The target is a sugar dehydrogenase from Cyanophyceae (cyanobacteria), possibly just one domain of it. The site is an exposed β-strand flanked by largely hydrophobic helical surfaces.

Target sequence: MYQEFQQRQALIIGGSSGIGQTVAETLLNYGASVTVVARNSEKLQAVLSHLEQFGKVQGWQADISNRQETSRFVERIANELPSVHYLVNSAGVFLPKTFLDHSEADYDLYLNINHGTFFATQQVVRNMAQRGQGGAIVNIGSMWAHQAVLATPSSAYSMAKAGLHSLTQHLALELSSQEELNIKRSRE

Starting minibinder, 65 residues: DSSKRLYELDFLYFDPDGSVEAFHISLEIDPDDPKEVEKLVRIIIEEFSKEFSAEEIKALVEELR

Computed backbone of the complex, before any changes:
């Protein structure tokens, strides 16, 4: 088995489905230890049963669209994952509705997921800075390529997704200017 | 093609020397086609592996051939 990621630790938010699960499996195959986070405990247990055959994996149940669960989850990252190297933000929902049909609850769902993503990312960055060994974060967003606006409208989703993209660009600027992090572009 | 989704991957890279980089990659894949999902995941894994030096990665790959 290829052990390229030996001694690396990954946190995968949204890891009980699709892309997140496949990333988890691949990292485990390359020797990483993986923590998978999902809101549905039954799906999480099924995924863990599958993933255990590939390496060192654990699961945390958390719904990051819920603010109290987010607070407990963030605290858990601080205390239990001080050595985290990789964060995969793959949590999200896509519930198509026309602009005129969005309810406040529809809108708040996307913002609450962004809230959870923001604070989980903040804590992971704190852990990386304290450890001093670097790491990487990926935010994964998606929409239907041909028909995102016309066939599967979701204005609130589009707005929330733009916010996550903006966060990534902003953090590169802000963190590269922080003296205690001493961050500069050094590849490419 | 109604089976494809546009995936946008926003990376933030923290190097041991304190450097931070941001990258944006987008691609269209069919999320129900395992081969296309594998392509997206390979991109993520390759980007994560960039914290290794190019020589360390090359040596590791050669050792496993």
């Amino acid at each position: 088995m290829y052990q390229e990621f030996q001694q690396r630790q990954a946190l995968i938010i949204g890891g009980s489905s699709g892309i997140g699960q496949t990333v988890a499996e691949t990292l485990l195959n390359y020797g990483a230890s993986v923590t998978v986070v999902a809101r549905n405990s039954e799906k999480l247990q099924a995924v863990l049963s599958h993933l255990e055959q590939f390496g060192k994996v654990q699961g945390w149940q958390a719904d990051i669209s819920n603010r109290q669960e987010t607070s407990r989850f963030v605290e858990r990252i601080a205390n239990e994952l001080p050595s985290v190297h990789y964060l995969v933000n793959s949590a999200g929902v896509f519930l198509p509705k026309t602009f005129l049909d969005h309810s406040e609850a529809d809108y708040d769902l996307y913002l609450n997921i962004n809230h959870g993503t923001f604070f989980a990312t903040q804590q992971v960055v704190r852990n990386m800075a304290q450890r001093g060994q670097g790491g990487a974060i990926v935010n994964i967003g998606s929409m239907w390529a041909h028909q995102a606006v016309l066939a599967t409208p979701s204005s609130a989703y589009s707005m929330a997704k733009a916010g996550l993209h903006s966060l990534t660009q902003h953090l590169a600027l802000e963190l590269s200017s922080q003296e205690e992090l001493n961050i500069k572009r050094s590849r490419e | 093609d109604s089976s494809k989704r546009l995936y946008e991957l926003d990376f933030l890279y923290f190097d041991p020397d304190g450097s931070v980089e941001a990258f944006h990659i987008s691609l269209e894949i069919d999320p129900d086609d395992p081969k296309e999902v594998e392509k997206l995941v390979r991109i993520i894994i390759e980007e994560f592996s960039k914290e290794f030096s190019a020589e360390e990665i090359k040596a590791l790959v050669e050792e496993l051939r």

The binder's first strand pairs with target residues Gly135 to Met143, with its second strand and first helix on either side. All structures and binding effects here are computed, and none has been tested experimentally. Mutated residues are always the binder's, and the residues they touch are the target's.

The first candidate changes Phe11 to Tyr, Ser19 to Asp and Ile45 to Met. Phe11 touches Val138, Ser19 touches Lys184, and Ile45, on the first helix, sits among Phe5, Thr26, Leu27 and Tyr30. Versus the start, this is predicted to be the weaker binder. Tyr11 shifts to Ala136, Asp19 disengages and Met45 loses Tyr30. Poorer hydrophobic fit is plausible, though no single mutation can be blamed.

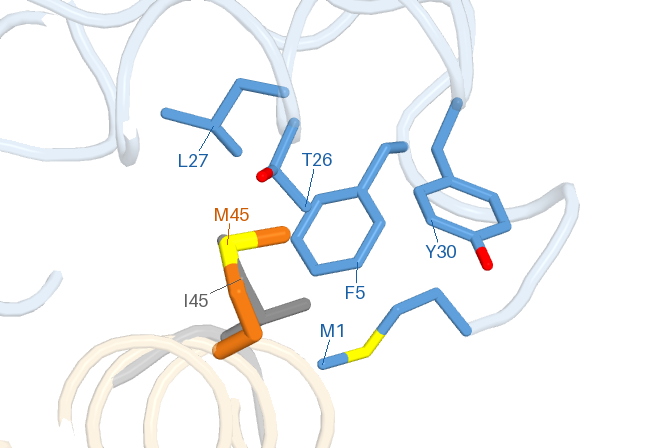
Ile45 to Met, with the old side chain gray, the new one orange, and target residues including Phe5, Leu27 and Tyr30 blue. These views use one predicted model apiece and draw its polar contacts as dashes; the description keeps to bonds found in a majority of the models.

Next come Val20 to Trp and Glu28 to Val on the second strand, plus Ile45 to Tyr. Val20 rests on Leu175, while Glu28 grazes Ala145 and His146. In the model, these appear to leave the binder worse at binding. Trp20 adds Val125 and Ala172, and Val28 settles on Ala145, but Tyr45 loses Thr26 and Leu27. Binder Phe14 also loses Val125 and Ile137, so the tryptophan may be crowding it.

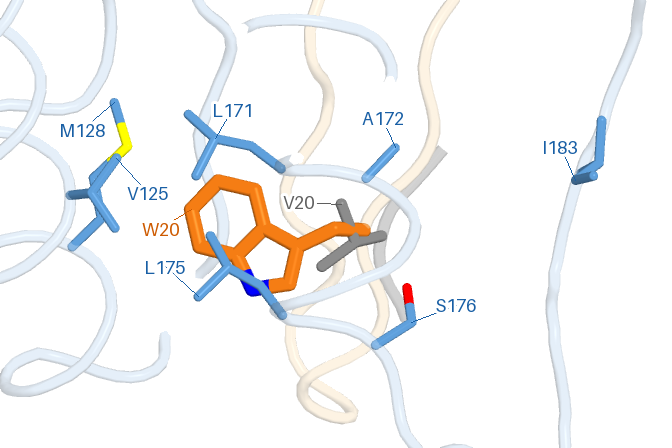
Val20 to Trp near target Val125, Ala172 and Leu175.

Another candidate combines Phe14 to Lys, Glu28 to Arg and Leu64 to Phe. Phe14 ends the first strand in a pocket lined by Val125, Met128, Ile137 and Leu175, and Leu64, on the second helix, skims Tyr2. Introduce these and you get a predicted decline in binding. Lys14 keeps only its backbone hydrogen bond to Gly135, and the others make no lasting contact. A charge probably suits this greasy pocket poorly.

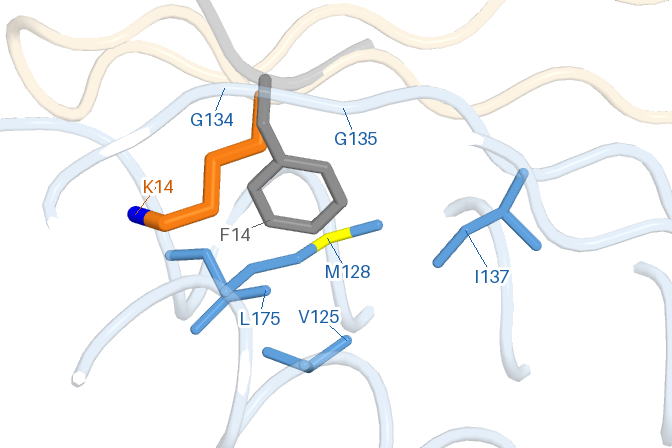
Phe14 to Lys near target Val125, Met128, Ile137 and Leu175.

Now take Arg5 to Met and Leu9 to Ile, both on the first strand. Arg5 lies against Met143 and Trp144, and Leu9 against Ile140. Predicted binding is unchanged, tentatively. Met5 adds Ser142, while Ile9 pulls back and binder Tyr7 picks up Ile140, perhaps compensating.

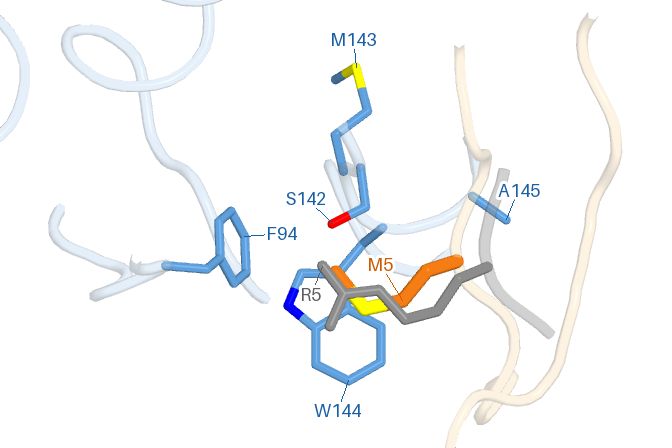
Arg5 to Met beside target Ser142, Met143 and Trp144.

Arg5 to Glu comes with Leu6 to Ile and Phe23 to Leu. Leu6 pairs its backbone with Met143, and Phe23 has no stable partner. The modeled binder performs like the best design so far. Glu5 hydrogen-bonds to Ser142 and still touches Trp144, while Ile6 keeps the pairing and adds Ala145. Position 5 seems to tolerate either charge.

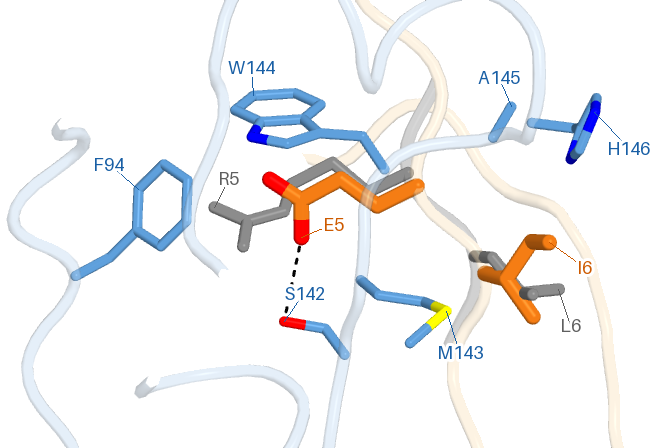
Leu6 to Ile and Arg5 to Glu along target Ser142 to His146.

The next mutations are Tyr13 to Phe, Glu21 to Asp and Glu46 to Phe. Tyr13 touches Ala136, Glu21 hydrogen-bonds to the Arg187 backbone, and Glu46 has no regular contact. Together they strengthen the predicted association, and all three are carried forward. Phe13 keeps Ala136, Asp21 gives up Arg187, and both Phe46 and binder Ile45 now reach Tyr2. Extra nonpolar contact along the helix may explain it, but the effects aren't separated.

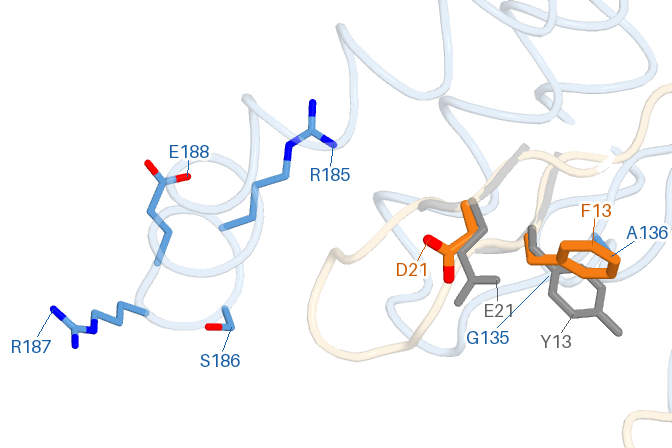
Glu21 to Asp and Tyr13 to Phe, with target Ala136 and Arg187.

On that background come Phe14 to Leu, Asp17 to Glu and Val20 to Ala. Phe14 fills its pocket, loop residue Asp17 has no firm partner, and Val20 touches Ala172, Leu175 and Ser176. The prediction is a roughly equal binder. Ala20 keeps those contacts and Glu17 stays free. Leu14 retains its backbone bond but loses the pocket contacts, while binder Leu12 gains packing against Ile137. The ring therefore looks replaceable, at least by something nonpolar.

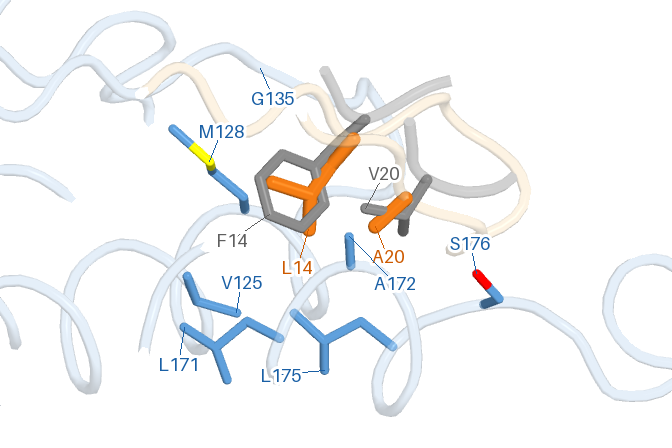
Phe14 to Leu and Val20 to Ala near target Met128, Ala172 and Leu175.

Consider Glu8 to Asn with Glu47 to Ala. Glu8 pairs its backbone with Gly141, though its initial salt bridge to Lys161 is already gone, and helix residue Glu47 holds nothing on the target. In the model, the pair appears to improve binding, and both are kept. Asn8 preserves the pairing and Ala47 remains unengaged. Binder Leu9 gains Val138 and binder Phe48 gains Ile137, although Phe46 loses Tyr2. Shedding two charges with no target partner may let the hydrophobic center settle better.

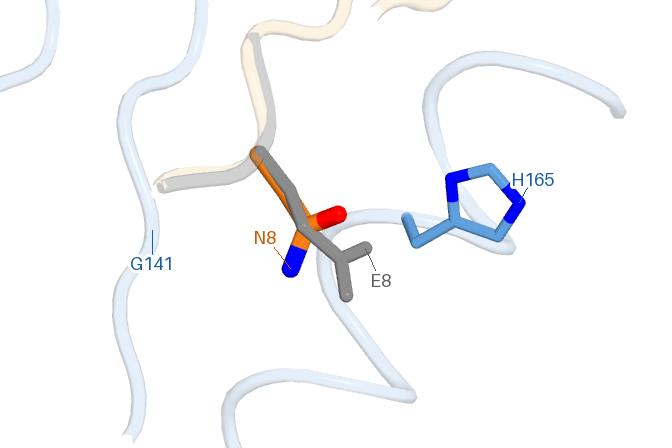
Glu8 to Asn with target Gly141 and His165.

Then there are Ser3 to Leu, Tyr7 to Thr and Ile45 to Tyr. Ser3 brushes Trp144, Tyr7 spans Ile19 and Ser142, and Ile45 occupies its helical patch. What you get is an expected drop in binding. Leu3 reaches Trp144 and Ala148, and Thr7 hydrogen-bonds to Ser142 but loses Ile19. Tyr45 gains Met1 but leaves Tyr2, Phe5 and Leu27, suggesting that the ring fits less well than isoleucine.

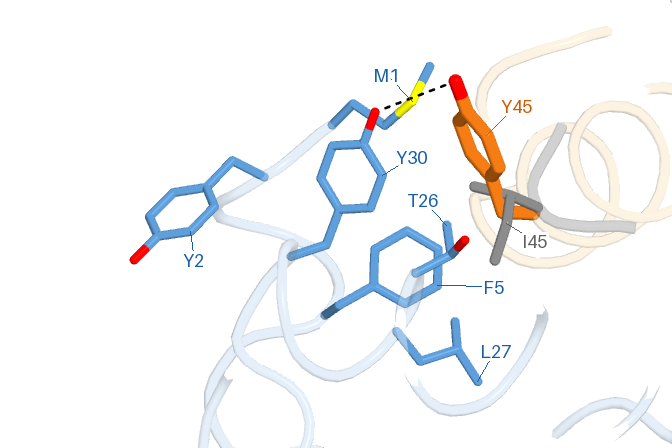
Ile45 to Tyr among target Phe5, Thr26, Leu27 and Tyr30.

The next candidate has Phe11 to Trp, Leu12 to Val and Lys50 to Leu. Phe11 touches Val138, Leu12 reaches Thr168, Leu171 and Ala172, and loop residue Lys50 hydrogen-bonds to the Gly135 backbone. Predicted binding is greatly reduced. Trp11 keeps Val138, but the shorter Val12 loses Leu171 and Ala172, and the Leu50 side chain cannot hydrogen-bond. Either loss could matter, as could tryptophan's bulk.

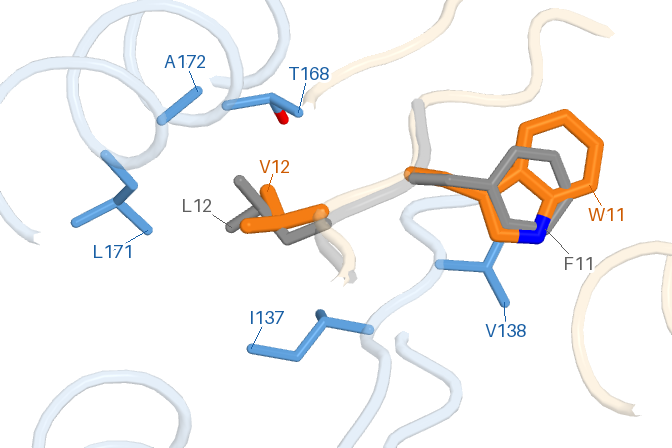
Leu12 to Val and Phe11 to Trp with target Val138, Thr168, Leu171 and Ala172.

Arg5 to Trp is tried with His24 to Thr and Phe48 to Lys. Arg5 contacts Ser142 and Trp144, and His24 contacts His165. Phe48, on the first helix, nestles among Phe5, Tyr86, Val88 and Ala136 to Val138. The modeled binder falls far short of the best design so far. Trp5 adds Ala145 and Thr24 hydrogen-bonds to Gln169, but Lys48 abandons the pocket. The likeliest cause is losing a buried ring where a charge is costly to bury.

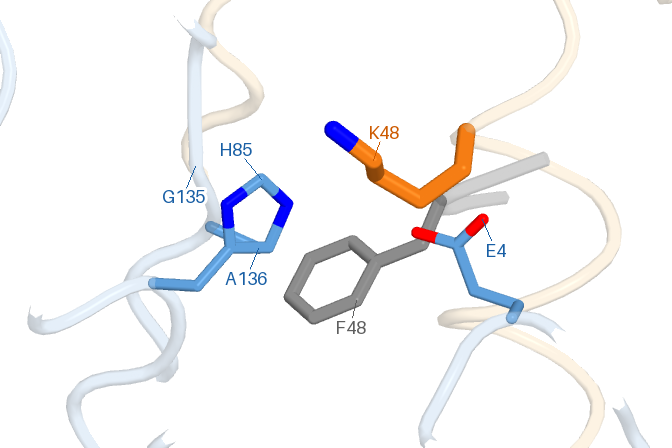
Phe48 to Lys near target Glu4, His85 and Gly135, with the old binder overlaid on the new pose.

Now take Gly18 to Ala, Ser19 to Leu and Ser49 to Ala. Gly18 skims Leu175, Leu181 and Ile183, Ser19 is now unengaged, and Ser49 meets Tyr2 and Phe5 from the first helix. These weaken the computed association. Ala18 and Leu19 find no partner, and Ala49 keeps both of serine's. Binder Phe48 loses Ile137 while binder Glu51 bonds to His85, hinting at a shift in how the helix sits.

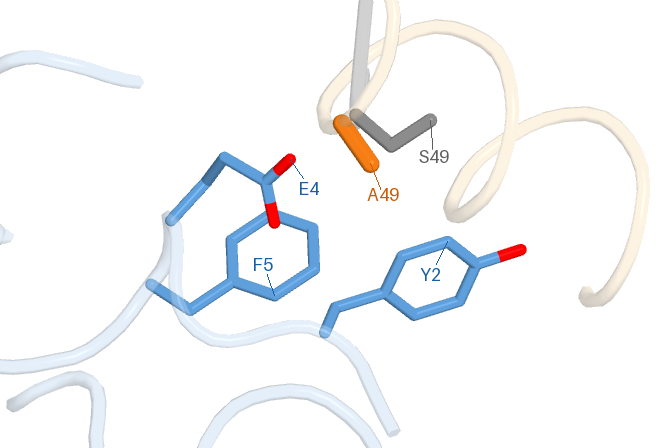
Ser49 to Ala beside target Tyr2, Glu4 and Phe5.

Two loop mutations follow, Pro16 to Asp and Lys50 to Asn. Pro16 touches Gln133, and Lys50 bonds to Gly135. This variant is predicted to bind about equally well. Asp16 keeps Gln133 while Asn50 loses the bond, which thus looks dispensable. That points toward positions 11 and 12 in the earlier Leu50 candidate.

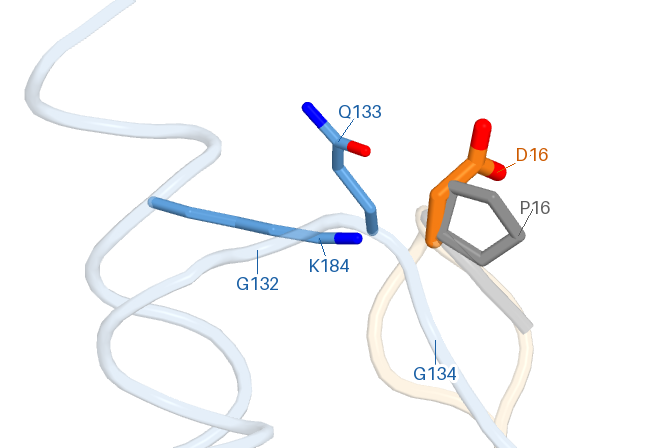
Pro16 to Asp near target Gln133 and Lys184.

Asp21 to Leu is paired with Ser49 to Ala. Asp21 only grazes Ala172, and Ser49 lies against Tyr2 and Phe5. In the model, binding appears worse. Both replacements keep the same contacts, but binder Phe48 again loses Ile137. The local contacts don't explain the result.

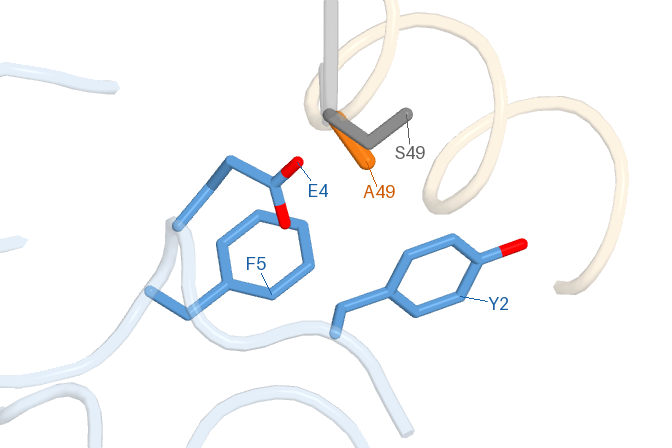
Ser49 to Ala with target Tyr2, Glu4 and Phe5.

Asp21 to Leu is also tried with Asp17 to Glu. Here Asp17 lightly touches Arg185 and Ser186, and Asp21 skims Ala172. Make both changes and predicted binding declines. Both residues remain peripheral, and binder Phe48 once more loses Ile137. Leu21 is a shared suspect, perhaps as an unburied hydrophobic group, but it is never tested alone.

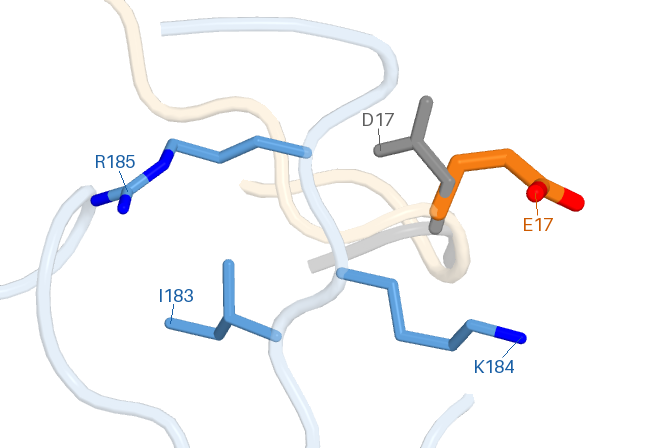
Asp17 to Glu near target Ile183, Lys184 and Arg185.

The best design overall carries Glu8 to Asn, Tyr13 to Phe, Glu21 to Asp, Glu46 to Phe and Glu47 to Ala. It is predicted to bind far better than the start, with a confidently modeled interface.

Final sequence: DSSKRLYNLDFLFFDPDGSVDAFHISLEIDPDDPKEVEKLVRIIIFAFSKEFSAEEIKALVEELR

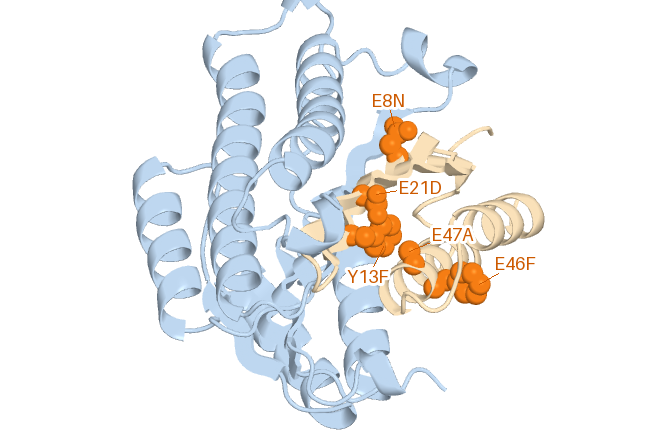
The final complex, with the target pale blue, the binder pale orange and side chains that differ from the start as orange spheres.

For this target, the predictions favor a binder strand that pairs through the backbone at positions 6, 8, 10, 12 and 14, with well-fitted hydrophobic side chains around it. On the binder that means Phe11 and Leu12, a nonpolar residue at 14, a small one at 20, and Ile45 and Phe48 on the helix. Neutral residues at 8 and 47 are favored together, as is the trio Phe13, Asp21 and Phe46. Positions 5, 16 and 50 look tolerant.

The predictions argue against lysine at 14 or 48, tryptophan at 20, methionine or tyrosine at 45, and enlarging 11 while shortening 12. More tentatively, they favor keeping Asp21 and Ser49 polar. Every candidate changes several residues, so each single-position preference remains an inference.